# Side-chain chemistry at a nanobody interface with a PTS EIIB component

A surface that mixes hydrocarbon with charged groups poses a chemical problem: a binder gains by shielding the nonpolar parts from water, but pays for each polar group it buries without a partner. The site considered here is such a surface, formed from helices, strands and loops of the N-acetylgalactosamine-specific PTS system EIIB component 1 of Enterobacteriaceae.

Target sequence: MSSPNILLTRIDNRLVHGQVGVTWTSTIGANLLVVVDDVVANDDIQQKLMGITAETYGFGIRFFTIEKTINVIGKAAPHQKIFLICRTPQTVRKLVEGGIDLKDVNVGNMHFSEGEKANQQ

Starting nanobody (VHH): EVQLVESGGGLVQAGGSLRLSCAASGFTFKTYEMGWYRQAPGKQRVVVASIFLDGSASYSNSVKGRFTISRDNAKNTVYLQMNSLKPEDTAVYYCAKISGFGATGDVDDVDYWGQGTQVTVSS

Modelled complex:
Amino acid sequence: MSSPNILLTRIDNRLVHGQVGVTWTSTIGANLLVVVDDVVANDDIQQKLMGITAETYGFGIRFFTIEKTINVIGKAAPHQKIFLICRTPQTVRKLVEGGIDLKDVNVGNMHFSEGEKANQQ
Amino acid sequence: EVQLVESGGGLVQAGGSLRLSCAASGFTFKTYEMGWYRQAPGKQRVVVASIFLDGSASYSNSVKGRFTISRDNAKNTVYLQMNSLKPEDTAVYYCAKISGFGATGDVDDVDYWGQGTQVTVSS
Repeated sequence: MSSPNILLTRIDNRLVHGQVGVTWTSTIGANLLVVVDDVVANDDIQQKLMGITAETYGFGIRFFTIEKTINVIGKAAPHQKIFLICRTPQTVRKLVEGGIDLKDVNVGNMHFSEGEKANQQ
Repeated sequence: EVQLVESGGGLVQAGGSLRLSCAASGFTFKTYEMGWYRQAPGKQRVVVASIFLDGSASYSNSVKGRFTISRDNAKNTVYLQMNSLKPEDTAVYYCAKISGFGATGDVDDVDYWGQGTQVTVSS
């Protein structure tokens, strides 16, 4: 099996928004945005909203659960230059544990609370 | 709601031509690959052609050189121009929204199907 052409993996808790579109267009040369999120994969409204952003920039978009991503990502064609979007670092960890080789991971929310301290009350 | 509505099927003599159309609605059409599949009586549904977002197309070997897939993103419509038709092309033809990658033509790549349009090619 050939490796999928994943140009960048981004962790962004907003998933797809205008900054993602600009980064995609100006920096990495991707043509297909793959959103990996178990909630959005089943949310038609969010898919339509994020789809409008993808349409604006002329790119494809897919919405997969983590499990579906692991099962299907290897079927991507070489010309499908993937920008992978995950909500959390845990999503990325699960993809790697499922056998996906993610070489470049970008964190969109730069200031990440130190593990989201549970006693911040 | 996603809808795919095929039209243009019918009865045609061998060597003839037909043009199938598929009107799509309910999703961001130009962000998804689209395909045409067909199912002959008693057979599995198989890919005929796929159209990718970069404008390239993939065809099954049995239709290469005879069929052309195209799309009109302004009309949310996918077409299949079928030339030099043979009796072996007789099938129900289905429009498909490809939620996977579409490179292998697997039916598992498809999340929505149209109702199908019958094409019958007589000798």

Numbering is sequential along each chain and follows no antibody scheme. All structures and changes in binding described here come from computation, not from measurement. Each step mutates the working design, the best variant so far, and is compared with it.

## Step 1: S99E

Binder S99, in CDR3, lies at the edge of contact with target R62, F64 and K68. Mutation to glutamate is predicted to be strongly deleterious, and the variant cannot be placed reliably on the target. Although the nearby positive charges might seem to invite an acid, there may be too little room for a longer side chain.

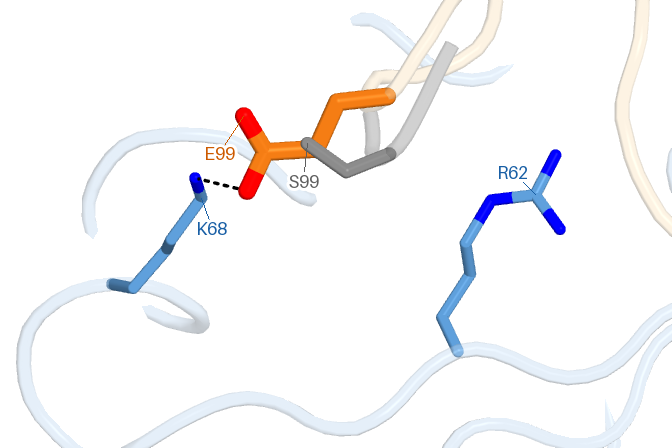
S99E is shown with the old side chain in gray, the new one in orange, and target R62 and K68 in blue. Throughout, dashed lines are the polar contacts of just the one model drawn; the description keeps to bonds found in a majority of the models.

## Step 2: S99G

The same serine, grazing target R62, F64 and K68, now becomes glycine. The variant ranks better and becomes the working design. G99 stays marginally in touch with target R62 and F64, while binder F52 and A103 lose their packing on target H79 and A77, respectively. These contacts do not explain the gain; glycine may let the loop adopt a less strained shape.

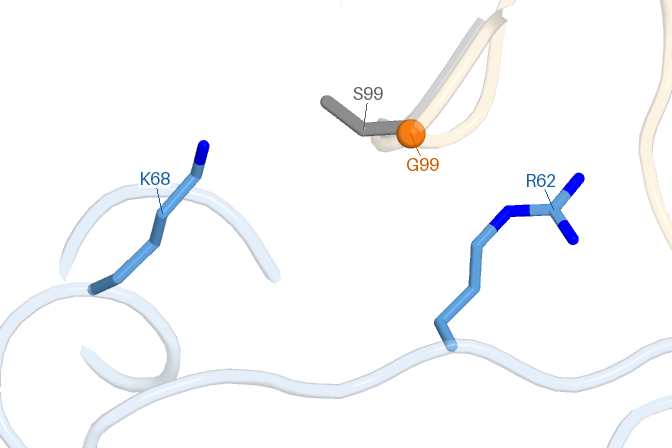
S99G is shown beside target R62 and K68.

## Step 3: G102I

Binder G102, in CDR3, has no persistent target contact. With isoleucine there, the modelled interface deteriorates sharply. I102 brushes target K75, A77, H79 and Q80, and binder F101 gains a backbone hydrogen bond to target R62. In CDR1, however, T31 loses its packing on target G60 and its backbone bond with target I61, and binder Y32 comes off target R62. In this sequence context, added bulk in one loop seems to unseat another.

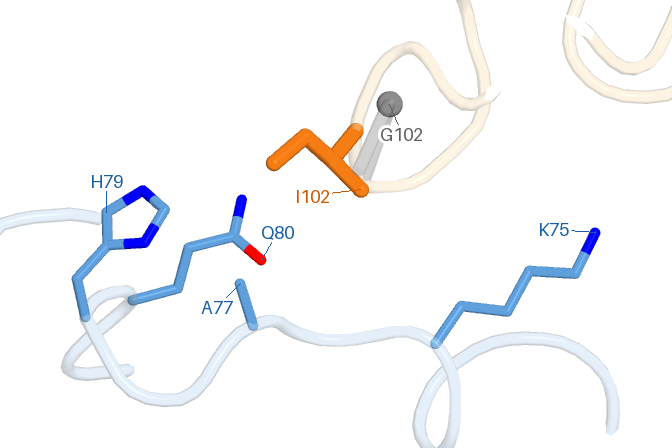
G102I appears with target K75, A77, H79 and Q80.

## Step 4: I98S

Serine replaces binder I98, a CDR3 residue that only skims target R62. The result scores far below the working design. S98 keeps that faint contact, and binder F52 and L53 gain packing on target H79 and G60, respectively, so the contacts offer no clear cause. Isoleucine may support the base of CDR3 in a way that a small polar residue cannot.

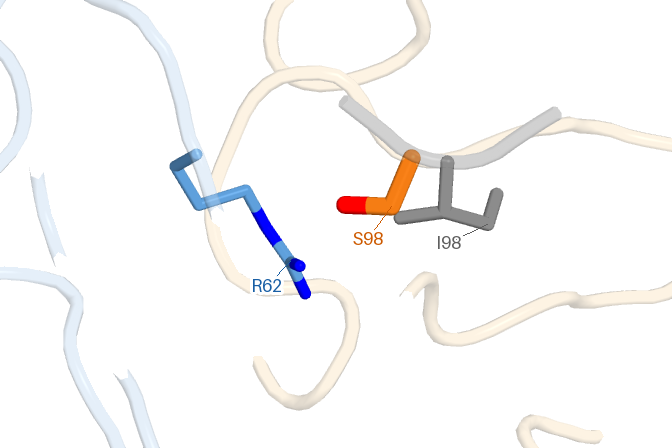
I98S is drawn next to target R62.

## Step 5: K30R, T31S, I98T and F101Y

In CDR1, binder K30 rests on target E55, while binder T31 packs against target A54, E55 and G60 and makes backbone hydrogen bonds with I61 and R62. In CDR3, I98 skims target R62, and binder F101 occupies a pocket lined by target L32, V34, F64, V72, I73, K75, A76, Q80 and I82, with a backbone bond to Q80. Changing these four to arginine, serine, threonine and tyrosine is predicted to be highly damaging. No dependable binding geometry emerges. Burying a tyrosine hydroxyl among mostly nonpolar groups could be costly, but no mutation is isolated.

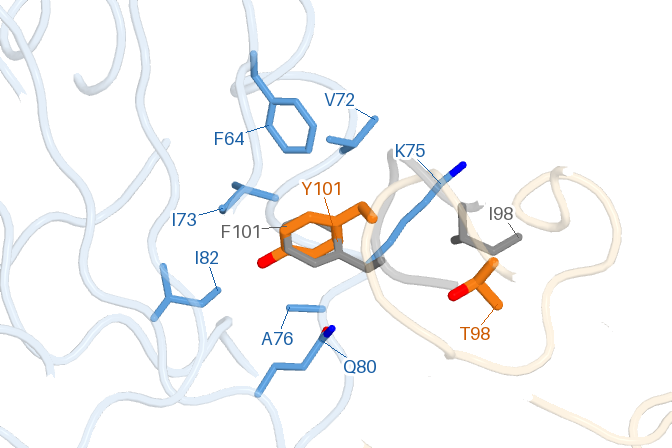
F101Y and I98T are shown with target F64, V72, I73, K75, A76, Q80 and I82.

## Step 6: K30A, T31A, I98P and F101V

Alanines replace binder K30 and T31, both lying against target E55, while proline replaces I98 near target R62 and valine replaces F101 in the pocket. This combination ranks worse. A30 still meets target E55, but A31 keeps only the backbone bond to target R62, P98 has no lasting contact, and binder T28 leaves target I52. V101 makes backbone bonds to target R62 and Q80 yet packs only against I73, A76 and Q80. A new backbone bond from binder G99 to target K68 apparently cannot offset the thinner packing.

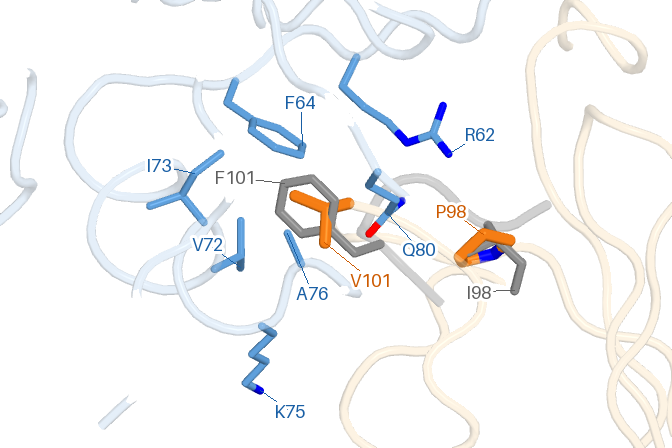
F101V and I98P appear among target R62, F64, V72, I73, K75, A76 and Q80.

## Step 7: G26A, T28S, Y32H and L53T

In CDR1, G26 grazes target K48, T28 lies against the target helix at G51 and I52, and Y32 covers the target strand at I61 and R62; L53 of CDR2 just reaches target G60. Mutated together, they give a variant that ranks far worse and has no well-defined placement. Reduced nonpolar surface at positions 28, 32 and 53 is a plausible cause, though the effects cannot be separated.

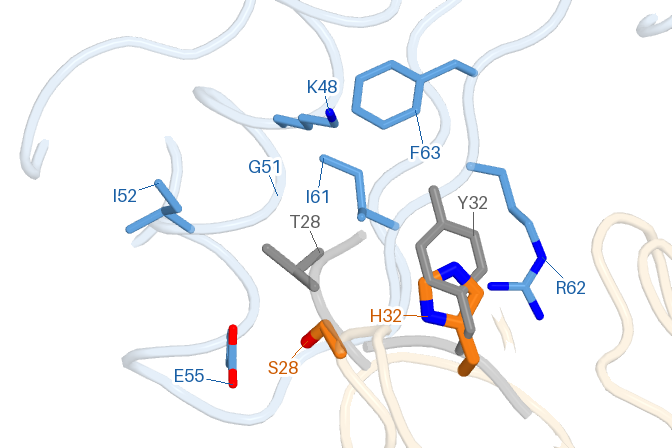
T28S and Y32H are drawn with target K48, G51, I52, E55, I61, R62 and F63.

## Step 8: T31L, A57T, I98T and F101R

This step alters binder T31 on the target strand, I98 near target R62, F101 in the pocket, and A57, a CDR2 residue without a regular target partner. The set is predicted to be severely deleterious, and the bound arrangement becomes uncertain. A charge directed at the pocket is one likely contributor.

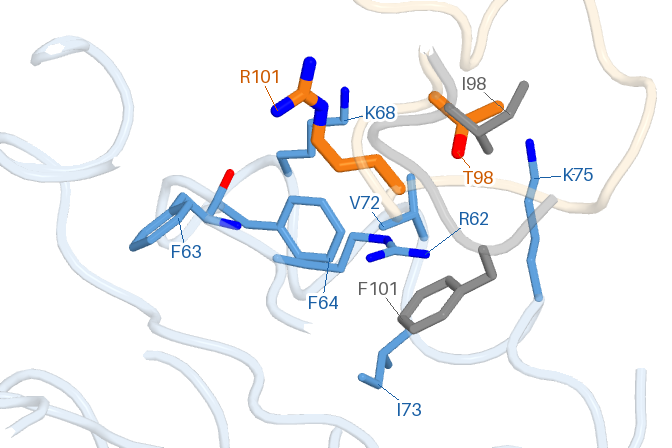
F101R and I98T, with the variant laid onto the earlier design's pose, are shown with target R62, F63, F64, K68, V72, I73 and K75.

## Step 9: F101R

Here the only mutation is to binder F101, whose ring contacts target L32, V34, F64 and their neighbours. The arginine variant scores far below the working design, with no convincing complex. This mutation alone is thus enough for a large predicted loss, probably because its guanidinium group would have to shed water to enter a pocket with no countercharge.

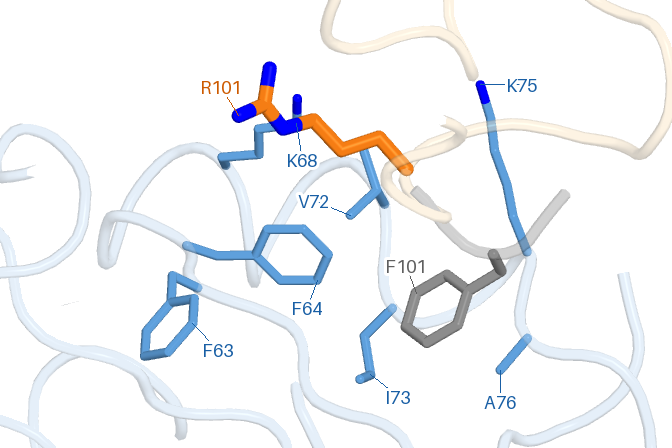
F101R is superimposed on the earlier design's pose, beside target F63, F64, K68, V72, I73, K75 and A76.

## Step 10: L53S

Binder L53 makes only glancing contact with target G60. Its replacement by serine is predicted to be very damaging, leaving the nanobody without a reliable position. So slight a contact does not account for the loss; leucine may help organize the binder's own loops.

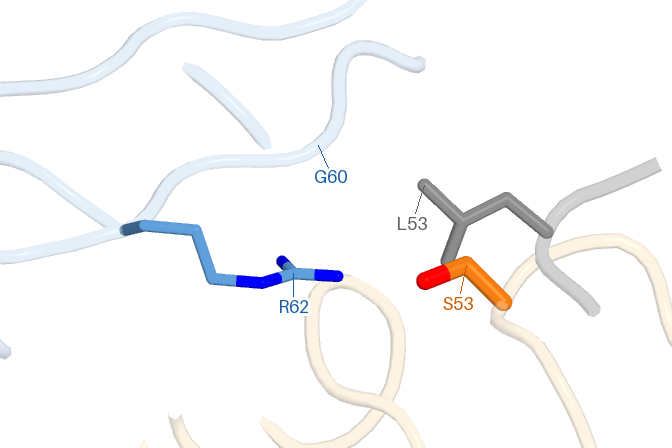
L53S is shown near target G60 and R62.

## Step 11: E33D

Binder E33, in CDR1, forms a salt bridge with target R62, and aspartate offers the same charge on a chain shorter by one methylene. The mutation is predicted to be beneficial and joins S99G in the working design. D33 retains the bridge. A shorter side chain may give up less freedom on pairing, or simply suit the distance better.

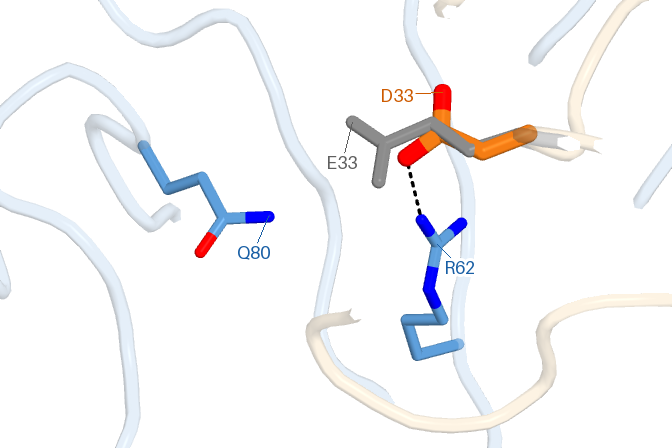
E33D appears with target R62 and Q80.

## Step 12: D33G

Glycine now replaces binder D33, the partner of target R62. The modelled interface deteriorates greatly, and no trustworthy arrangement remains. Since both acids form the salt bridge, loss of the charge is the likely reason, although a looser CDR1 backbone could contribute.

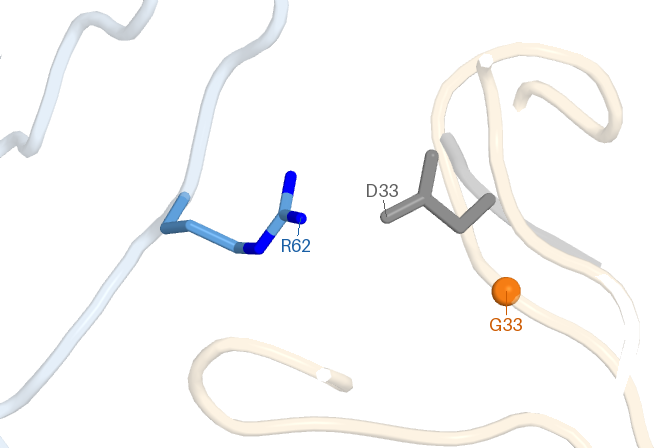
D33G is drawn beside target R62.

## Step 13: F101N

Binder F101, enclosed by target residues including F64, V72 and I73, is exchanged for asparagine. The variant ranks far worse, and its contacts cannot be assigned with confidence. A small amide presumably underfills the pocket and finds few hydrogen-bond partners there.

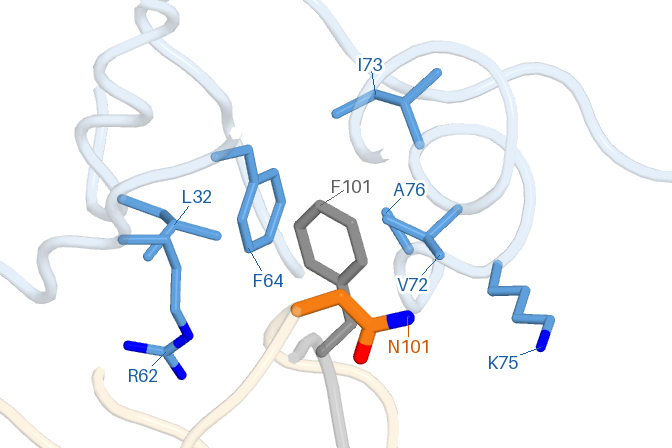
F101N is shown with target L32, R62, F64, V72, I73, K75 and A76.

## Step 14: T31R, G99Y, F101M and D108W

Binder T31 bonds to the target strand and F101 fills the pocket, while G99 lightly contacts target R62 and F64, and D108 of CDR3 just reaches target K68. The combined mutations are predicted to be strongly damaging. No secure placement is found. Methionine keeps the nonpolar character but lacks the flat ring, and the three enlarged side chains may crowd the interface; any of these could be responsible.

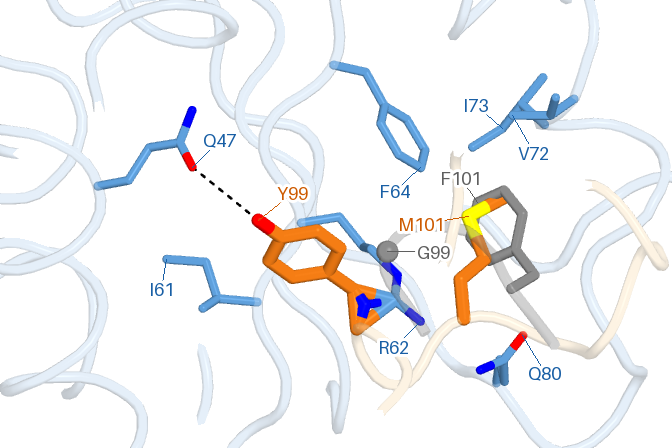
F101M and G99Y appear with target Q47, I61, R62, F64, V72, I73 and Q80.

## Step 15: G102L

Leucine replaces binder G102, which still has no stable target partner. This variant scores well below the working design, a large drop. L102 makes no lasting contact either, and binder Y32 loses its packing on target R62. As in step 3, a bulky residue introduced here on its own may disturb how the loops sit.

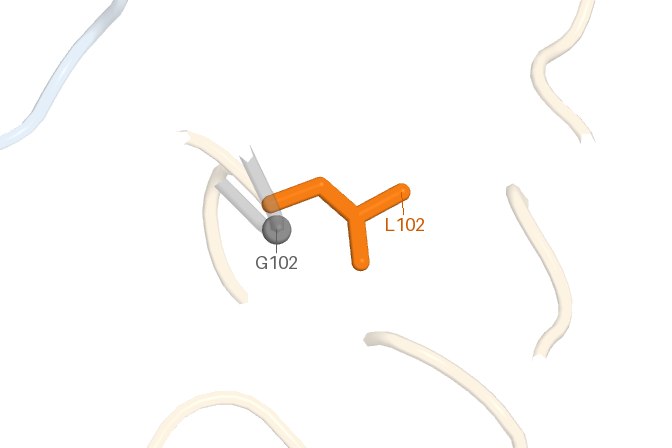
G102L is shown with no target residue close enough to be drawn.

## Step 16: F101D

Aspartate takes the place of binder F101 and its contacts with the pocket around target F64 and I82. The change is predicted to be highly deleterious and yields no credible bound structure. Despite target K75 nearby, a short carboxylate is probably costly to bury and unable to replace the ring's packing.

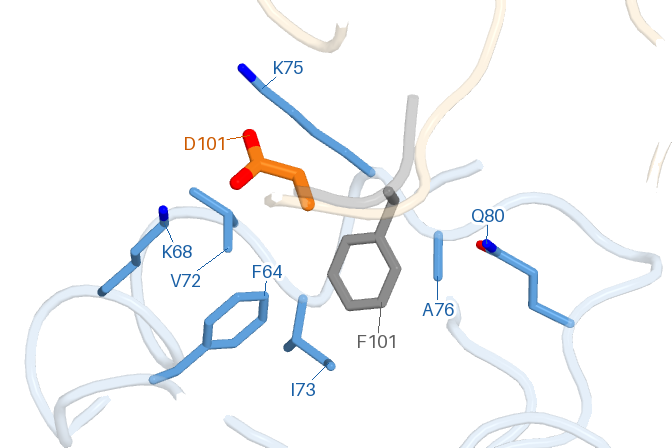
F101D is drawn with target F64, K68, V72, I73, K75, A76 and Q80.

## Step 17: G26D, K30R, G102I and V107G

Binder G26 grazes target K48 and binder K30 rests on target E55, whereas G102 and V107 of CDR3 have no consistent contacts. Together the mutations are predicted to be advantageous, and all four enter the working design.

D26 remains at the fringe of target K48 and R30 packs against target E55, each near an opposite charge. I102 brushes target K75, A77 and Q80, while G107 stays out of steady contact. Binder T31 gains packing on target I61, and the salt bridge to target K75 passes from binder D106 to D108. G102I ranks far worse in step 3, so its effect appears to depend on its surroundings. Glycine at 107 might let CDR3 accommodate it, but no single mutation can be credited.

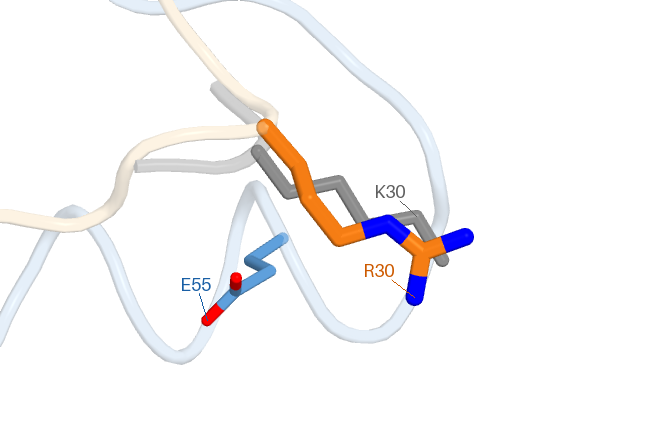
K30R is shown beside target E55.

## Step 18: D26G, T31L, F52G and L53V

Binder D26 lies near target K48, and binder T31 packs on target A54, E55, G60 and I61 while bonding to the strand. In CDR2, F52 has no regular contact and L53 skims target F59 and G60. With all four mutated, the design ranks far worse. L31 packs only on target G51, without the backbone bonds, and the other new residues make no sustained contact. Binder T28 also leaves target G51 and I52, and binder Y32 leaves target I61. The pattern suggests a displaced CDR1, perhaps through the larger leucine, though the other mutations may share the cause.

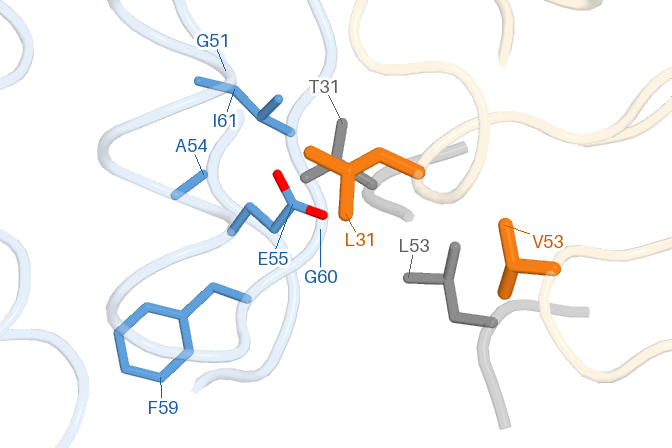
T31L and L53V appear with target G51, A54, E55, F59, G60 and I61.

## The design carrying G26D, K30R, E33D, S99G, G102I and V107G

The best design overall is that of step 17. It ranks far better than the start, and its interface is modelled with confidence.

Final sequence: EVQLVESGGGLVQAGGSLRLSCAASDFTFRTYDMGWYRQAPGKQRVVVASIFLDGSASYSNSVKGRFTISRDNAKNTVYLQMNSLKPEDTAVYYCAKIGGFIATGDGDDVDYWGQGTQVTVSS

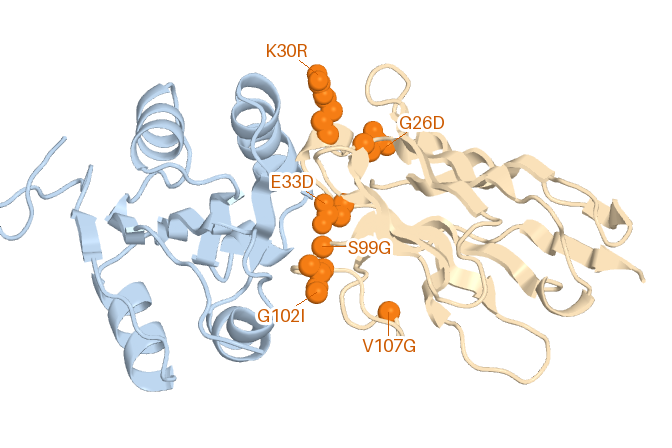
The whole final complex is shown with the target in pale blue, the binder in pale orange, and side chains that differ from the start as orange spheres.

## What the predictions favor at this site

The predictions favor phenylalanine at binder position 101, filling the largely nonpolar pocket around target F64, V72, I73 and I82. Arginine, asparagine and aspartate each rank far worse there; tyrosine, valine and methionine occur only in combinations, all unfavorable. Target R62 is the other focus. It takes backbone hydrogen bonds from binder T31, G100 and F101 and pairs with an acid at binder position 33, preferably aspartate.

Around this core, the favored design keeps T28, T31 and Y32 seated on the target helix and strand, with R30 against target E55. Binder D108 pairs with target K75, and binder Y112 hydrogen-bonds to target D44, although the like charge of binder E1 lies close to that aspartate.

Residues with little direct contact matter too: the models prefer glycine at binder position 99 and the nonpolar I98 and L53 over serine. They argue against glutamate at 99, bulk at 102 without accompanying changes, removal of the acid at 33, and any charged or small polar side chain in the pocket.